Interviewer: The target is a helix-turn-helix transcriptional regulator from Cellvibrionaceae, possibly just one domain of it, and the binder is an 84-residue minibinder.

Target sequence: MNKFDSELDCSKGTNTMAEKKYLASLSEEARNSLEILGENIAIARKARGWSQKEAAERFQMSKTTLVAVEKGDPKSSIGSYLAALDIMNLLDGLDSIAASHRDPITRAAKISPRR

Starting design: SSERIFGTMFPLFLEVFQGYRLSKRARRIIDDAYDELDDYVQDLIDNSTLSEDALYDRAVAIIEADRDAVIARLEALGIPLAPA

Predicted complex (target, then binder):
């Protein structure tokens, strides 16, 4: 089943982008979390005194991509978010996301976690 | 230089809002204005023939004026800045 949930438009009007199924079904909470990450990246960039143009060069991405990342666009690759965080040394705690010890289901399955 | 000028953006523009509790709408208006200003200041730097000091002074004046315009716009929209 390859139908998108939005019947209004997407496949006809936008010509350059096929909408992924998960984009239509992302919860408000998931979208809000990504917007917060993008905002935090923008604040961190601004605190460093970088224009978007300069930051994009440092992150080795286009300015258009950086604008999308800072807005929390779910169409931006996770690699783009990681590039910004890596260059700014803001990766602390990232490896605890979905860590096995934080998920009761994974712990109950007795799967050996990575350290 | 670009880094010297963009280093003033946070203290001259954003810091003034840190003393307030900002609604989601107010934060969006402020952030959108900052991003537009970012583009404008970059264009000014890229296209200016002014000396470094004259360019800095002009950029600072623009940054402060746009910050003040955002405050006026928030007031005109009925979105008061409430102390944190």
């Amino acid at each position: 089943m390859n139908k998108f949930d939005s019947e209004l438009d997407c496949s006809k009007g936008t010509n350059t982008m096929a909408e992924k199924k998960y984009l239509a079904s992302l919860s408000e909470e998931a979208r809000n979390s990504l917007e917060i990450l993008g905002e935090n990246i923008a604040i961190a960039r601004k605190a460093r005194g970088w224009s978007q143009k300069e930051a994009a060069e440092r992150f080795q991405m286009s300015k258009t991509t950086l604008v999308a990342v800072e807005k929390g666009d779910p169409k931006s690759s996770i690699g783009s978010y990681l590039a910004a965080l890596d260059i700014m040394n803001l990766l602390d705690g990232l490896d605890s996301i979905a860590a096995s010890h934080r998920d009761p289901i994974t712990r109950a399955a007795k799967i050996s976690p990575r350290r | 230089s670009s880094e010297r000028i963009f280093g003033t953006m946070f203290p001259l523009f954003l810091e003034v809002f840190q003393g307030y509790r900002l609604s989601k709408r107010a934060r969006r208006i402020i952030d959108d204005a900052y991003d537009e200003l970012d583009d404008y200041v970059q264009d000014l730097i890229d296209n200016s023939t002014l000396s470094e000091d004259a360019l800095y002074d002009r950029a600072v004046a623009i940054i402060e004026a746009d910050r003040d315009a955002v405050i006026a716009r928030l007031e005109a929209l009925g979105i008061p800045l409430a102390p944190a």

How does this design sit?

Designer: All structures and binding effects here are computed, with a model rating each interface, and none is measured. The binder's first helix lays F6 against target S51, and F10 and L14 against target K46. Its second helix adds Y34, also on K46, and salt bridges from R27, D38, D39 and D46 to target E39, R45, K63 and K53, respectively. Binder Q42 hydrogen-bonds to target S51. Binder E3, D31 and D35 lie near target acids.

Interviewer: Every substitution is in the binder, and each candidate is compared with the running best, initially this design. What does D to H at position 38 do?

Designer: It is expected to reduce affinity. Besides pairing with target R45, D38 rests against S51 and Q52 and hydrogen-bonds to the Q52 backbone. The histidine variant has no reliable placement, but a mostly neutral ring would presumably forfeit the salt bridge.

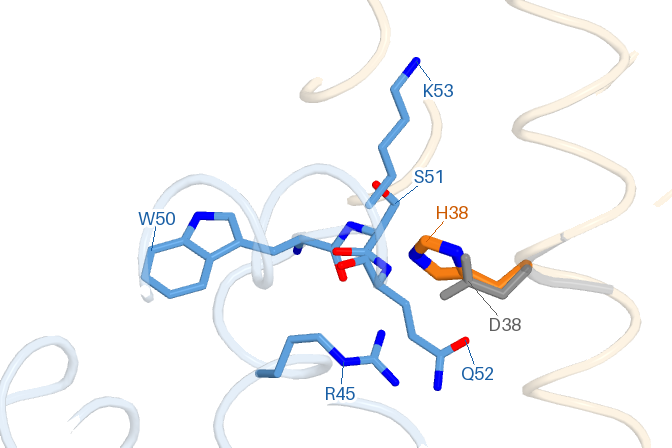
D to H at position 38, overlaid on the earlier pose, with the old side chain gray, the new one orange, and target R45, S51 and Q52 blue. The close-ups each come from a single predicted structure, whose polar contacts are dashed; the text counts only contacts that most of the models share.

Interviewer: What about F to D at position 6, D to R at 31 and D to E at 35?

Designer: The modelled interface deteriorates, and the binder's position becomes uncertain. Arginine might relieve repulsion from target E39, but aspartate at 6 removes the ring touching target S51, and position 35 stays acidic near target E70. Their effects cannot be separated.

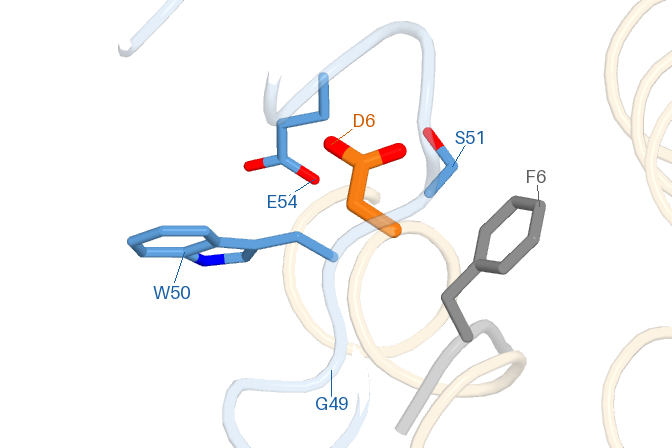
F to D at position 6, overlaid on the earlier pose, near target G49, W50 and S51.

Interviewer: And G to K at position 7?

Designer: That scores far above the starting design and becomes the running best. Glycine, in the first helix, only grazes target G49, whereas lysine lies against both R48 and G49. Binder F10 gains target A47, and binder E3 no longer sits near the like-charged target E54, though binder L14 leaves K46. Lysine may help through both its reach and its greater preference for helices.

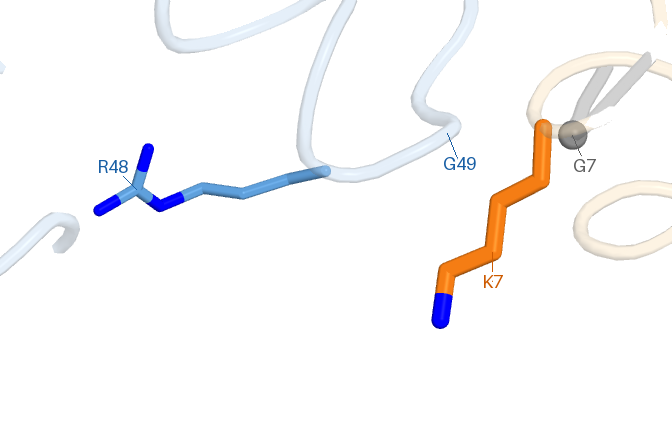
G to K at position 7, beside target R48 and G49.

Interviewer: With K7 carried forward, how do E to T at position 3, F to T at 6 and F to Q at 10 fare?

Designer: Predicted affinity falls sharply, with no dependable pose. Binder E3 hardly meets the target, but F6 now covers target G49, W50 and S51, while F10 covers K46 and A47. Trading both rings for smaller polar groups probably strips away much of the first helix's packing.

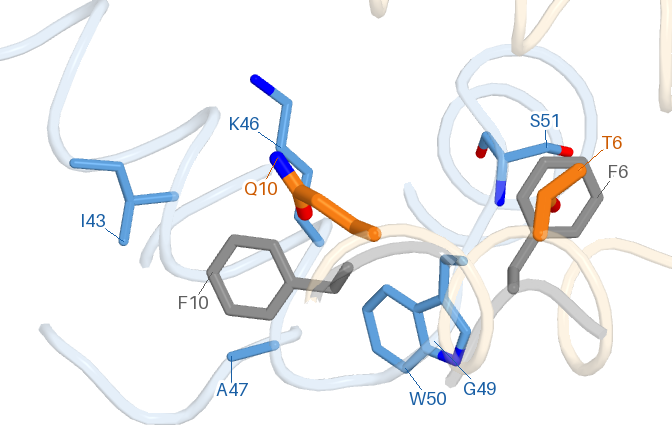
F to T at position 6 and F to Q at 10, overlaid on the earlier pose, near target K46, A47, G49 and S51.

Interviewer: What happens with D to F at position 32?

Designer: The candidate scores far below the running best, where this second-helix aspartate pairs with target K71. Phenylalanine cannot keep that pairing and brings a greasy ring to a charged patch. Either could matter, as the model cannot place the variant confidently.

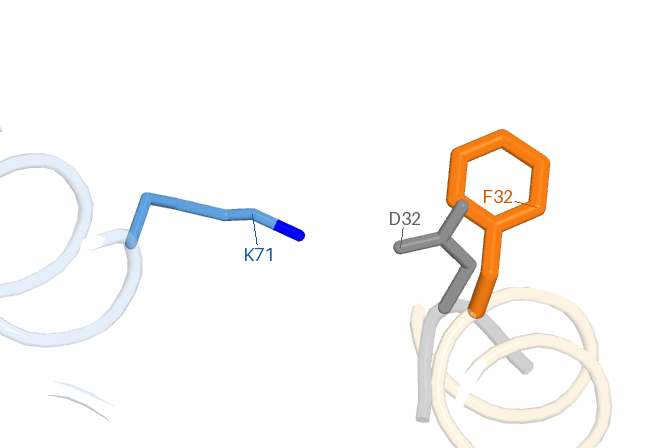
D to F at position 32, overlaid on the earlier pose, beside target K71.

Interviewer: Take F to Y at position 6, D to N at 32, D to E at 35 and D to G at 38.

Designer: The modelled interface deteriorates badly, leaving no trustworthy arrangement. Binder D32 and D35 both pair with target K71 in the running best. Glutamate preserves the charge at 35, but the acids at 32 and 38 disappear, and the ring at 6 gains a hydroxyl. Lost charge pairing is a plausible cause, though nothing isolates it.

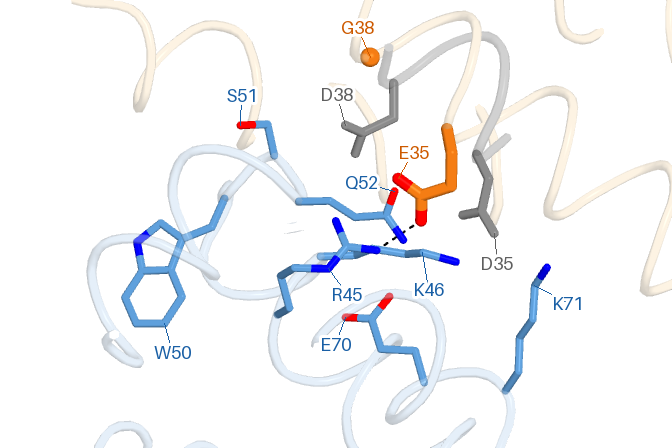
D to E at position 35 and D to G at 38, near target R45, Q52, E70 and K71.

Interviewer: How about S to D at position 1?

Designer: Predicted affinity is essentially unchanged, so the running best stays. Neither residue at this end of the chain makes lasting contact with the target.

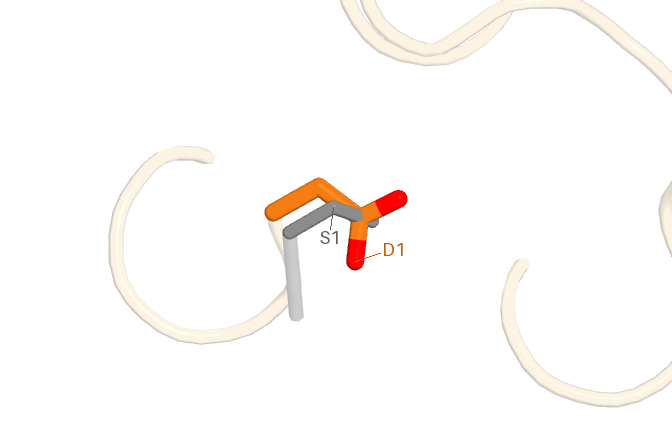
S to D at position 1, with no target residue close enough to draw.

Interviewer: What comes of E to D at position 3, F to N at 6, F to I at 10 and D to E at 38?

Designer: Together they are expected to reduce affinity greatly, and the pose is unresolved. Both acids keep their charge, so suspicion falls on losing the rings that cover target K46, A47 and G49 through S51.

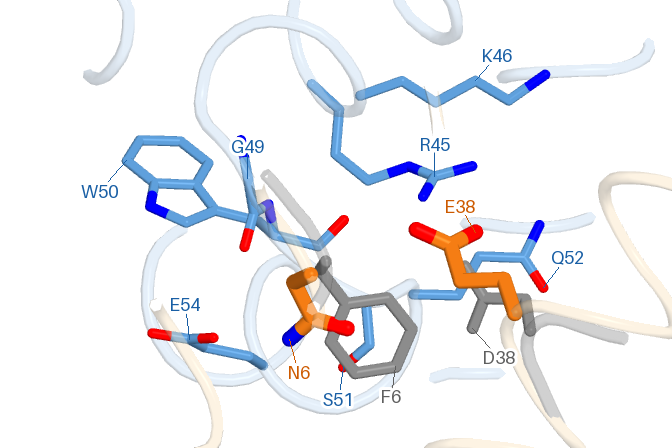
D to E at position 38 and F to N at 6, overlaid on the earlier pose, near target R45, G49, S51 and Q52.

Interviewer: And D to E at position 38 alone?

Designer: It scores level with the running best and is not kept. Glutamate preserves the salt bridge to target R45, the packing on S51 and the bond to the Q52 backbone. Binder S2 gains a hydrogen bond to target E54, and binder D35 trades its proximity to target E70 for a bridge to K46, without net benefit. Given the histidine result, charge seems to matter more than length here.

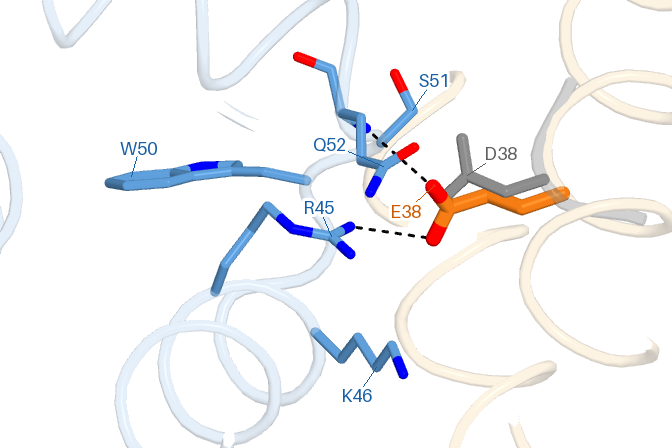
D to E at position 38, beside target R45, S51 and Q52.

Interviewer: What does F to M at position 6 do?

Designer: The modelled interface deteriorates severely, and no convincing pose emerges. Methionine is hydrophobic too, but flexible and without a flat face. The target's G49 to S51 loop appears to favor a broad ring, perhaps because glycine leaves the backbone open to packing.

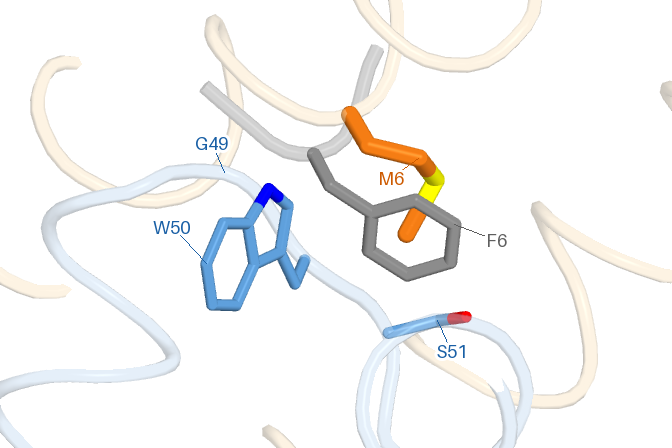
F to M at position 6, beside target G49, W50 and S51.

Interviewer: Consider E to L at position 3, D to E at 39 and Q to M at 42.

Designer: That candidate falls far below the running best and cannot be placed with confidence. Methionine lacks the amide through which binder Q42 bonds to target S51, and a longer acid at 39 might fit target K63 less well. Leucine replaces a residue that only brushes the target. No single culprit is established.

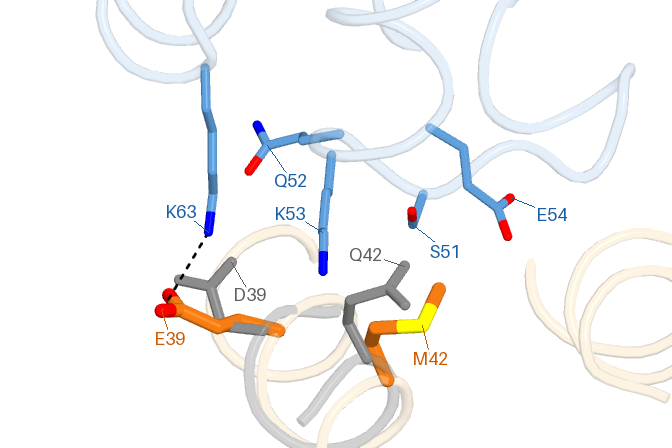
Q to M at position 42 and D to E at 39, near target S51, K53 and K63.

Interviewer: And F to K at position 6?

Designer: A large drop in affinity is expected, again with an uncertain pose. Lysine, like methionine, offers a flexible chain where the ring lay on the target loop, which supports the idea that shape matters here.

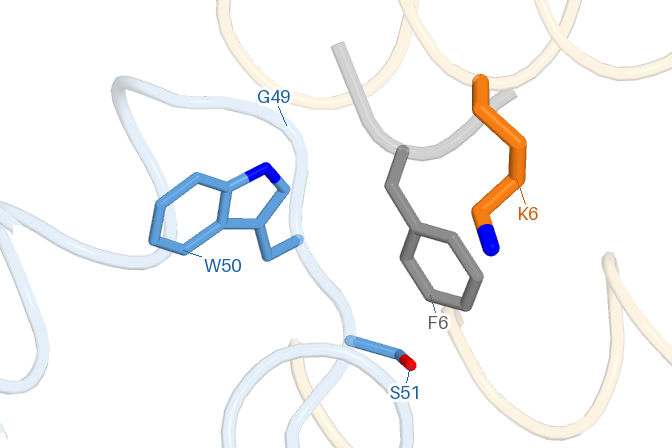
F to K at position 6, beside target G49, W50 and S51.

Interviewer: How do F to N at position 6, D to L at 32 and D to Q at 38 fare?

Designer: They score far below the running best. The new contacts are uncertain, but the set removes the ring on the target loop and the charges facing target K71 and R45, so several losses may contribute.

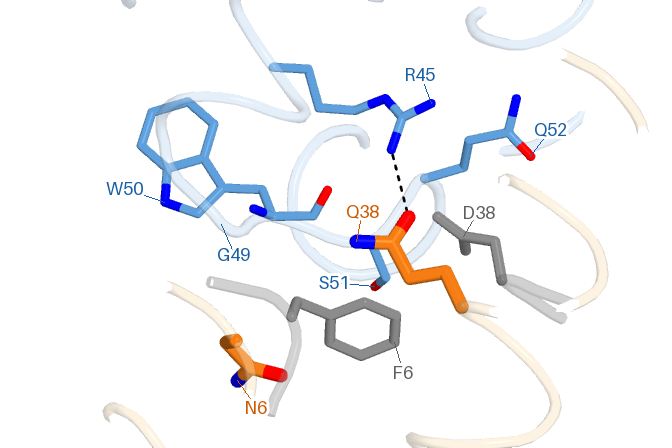
D to Q at position 38 and F to N at 6, near target R45, G49, S51 and Q52.

Interviewer: What about K to G at position 7, G to E at 19 and E to K at 64?

Designer: The modelled interface holds steady, and the running best stays. Glycine gives up the packing on target R48 and only skims G49, while positions 19 and 64, in the first and third helices, make no stable contact. Binder S2 gains a hydrogen bond to target E54, and binder E3 a salt bridge to R58. These may compensate, so K7 is not indispensable in every setting.

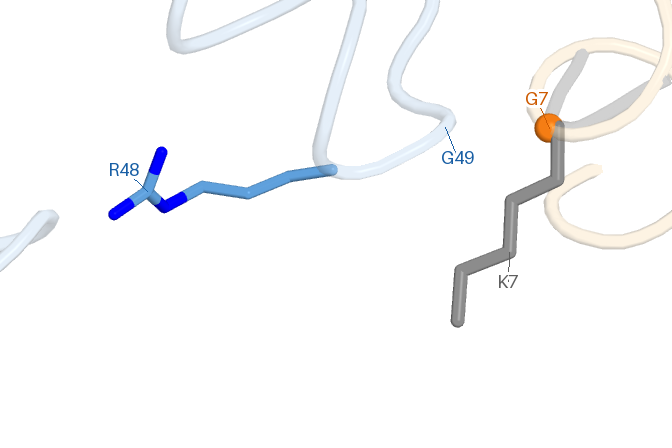
K to G at position 7, beside target R48 and G49.

Interviewer: Take F to L at position 6, K to R at 7 and D to R at 38.

Designer: Predicted affinity drops steeply, with no settled pose. Position 7 stays positive, but the ring at 6 is gone, and arginine at 38 would face target R45, likely turning attraction into repulsion.

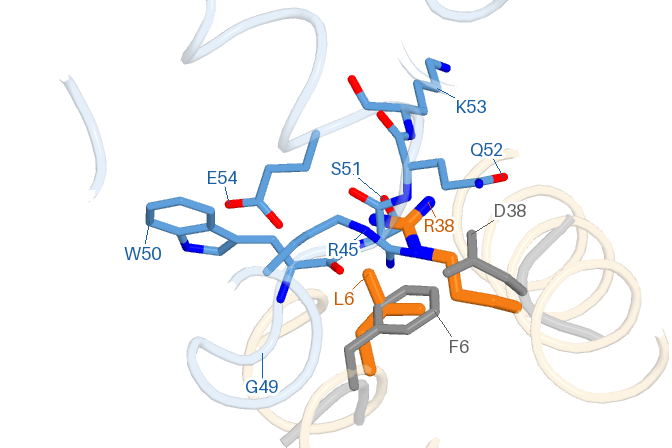
D to R at position 38 and F to L at 6, overlaid on the earlier pose, near target R45, G49 and S51.

Interviewer: What follows from F to Y at position 17, K to R at 24 and A to E at 54?

Designer: This set is expected to enhance affinity and becomes the running best. In the second helix, K24 only grazes target E35, whereas arginine forms a salt bridge with it and hydrogen-bonds to target N32. Binder Y17, in the first helix, newly brushes target K46, and binder E54, in the third, makes no lasting contact. Arginine's branched tip may help, but it is not tested alone.

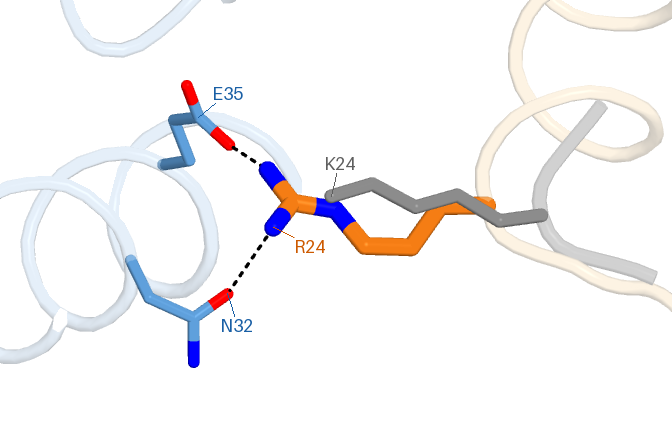
K to R at position 24, beside target N32 and E35.

Interviewer: And S to T at position 2, P to A at 11, S to N at 23 and P to L at 80?

Designer: The modelled interface improves, and all four are carried forward. The contacts do not explain why. Threonine brushes target G49 and E54 as serine does, and the other three make no steady contact. Binder R24 even loses both new interactions, although binder D31 no longer sits near target E39. Removing proline at 11 might steady the first helix.

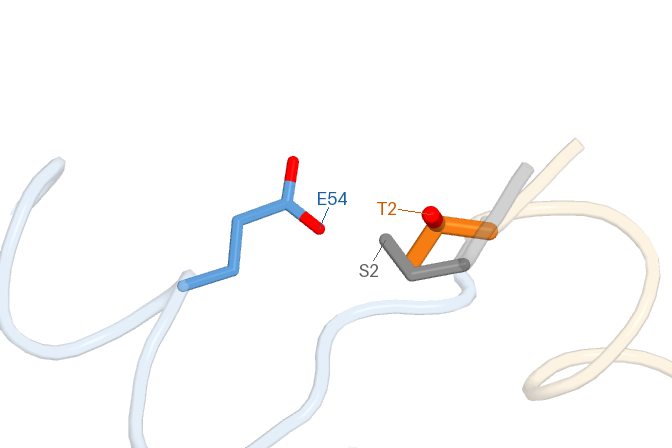
S to T at position 2, beside target E54.

Interviewer: What about E to R at position 3, F to L at 6, K to I at 7 and D to E at 46?

Designer: The candidate scores far below the running best. Binder R3 pairs with target E54 but approaches the like-charged R58. L6 still touches target G49 and S51, while I7 keeps G49 and loses R48. At 46, the salt bridge to target K53 fades to a glancing touch, and binder Q42 leaves K53 too. Binder D35 gains a bridge to target R45, but D31 again nears target E39. Weaker packing and the loosened hold on K53 may both contribute.

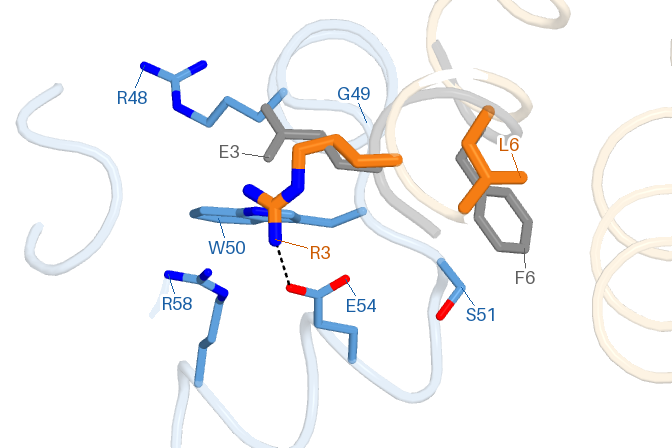
E to R at position 3 and F to L at 6, near target G49, S51, E54 and R58.

Interviewer: Which design is best overall?

Designer: It combines T2, K7, A11, Y17, N23, R24, E54 and L80, and scores far above the start, with a confidently predicted interface.

Final design: STERIFKTMFALFLEVYQGYRLNRRARRIIDDAYDELDDYVQDLIDNSTLSEDELYDRAVAIIEADRDAVIARLEALGILLAPA

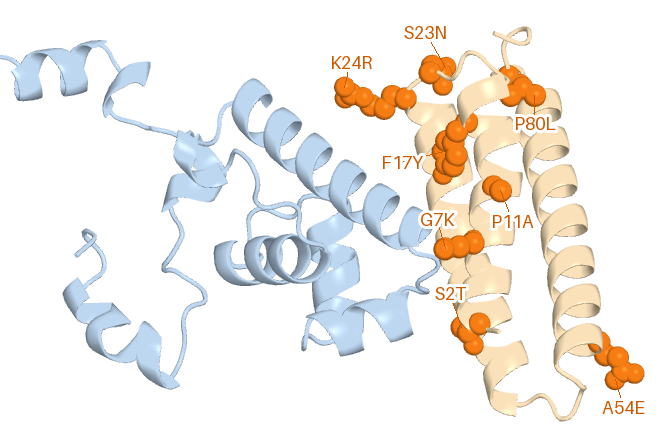
The final complex, with the target pale blue, the binder pale orange, and side chains that differ from the start as orange spheres.

Interviewer: So what does this target want from a binder?

Designer: The predictions favor a first helix packed against the target's K46 to S51 stretch. That means phenylalanine at binder position 6 on the loop, F10 on K46 and A47, and preferably K7 on R48 and G49, with E3 also touching G49.

On the second helix, they favor an acid at 38, either aspartate or glutamate, facing target R45. Binder D39 and D46 pair with target K63 and K53, Q42 bonds to S51, and Y34 packs on K46. Support for these four, and for F10, rests on contacts or combined substitutions rather than isolated changes.

They disfavor replacing the ring at 6 with a flexible chain, removing the negative charge at 38, or putting phenylalanine at 32, even though D32 is not among the final design's main contacts.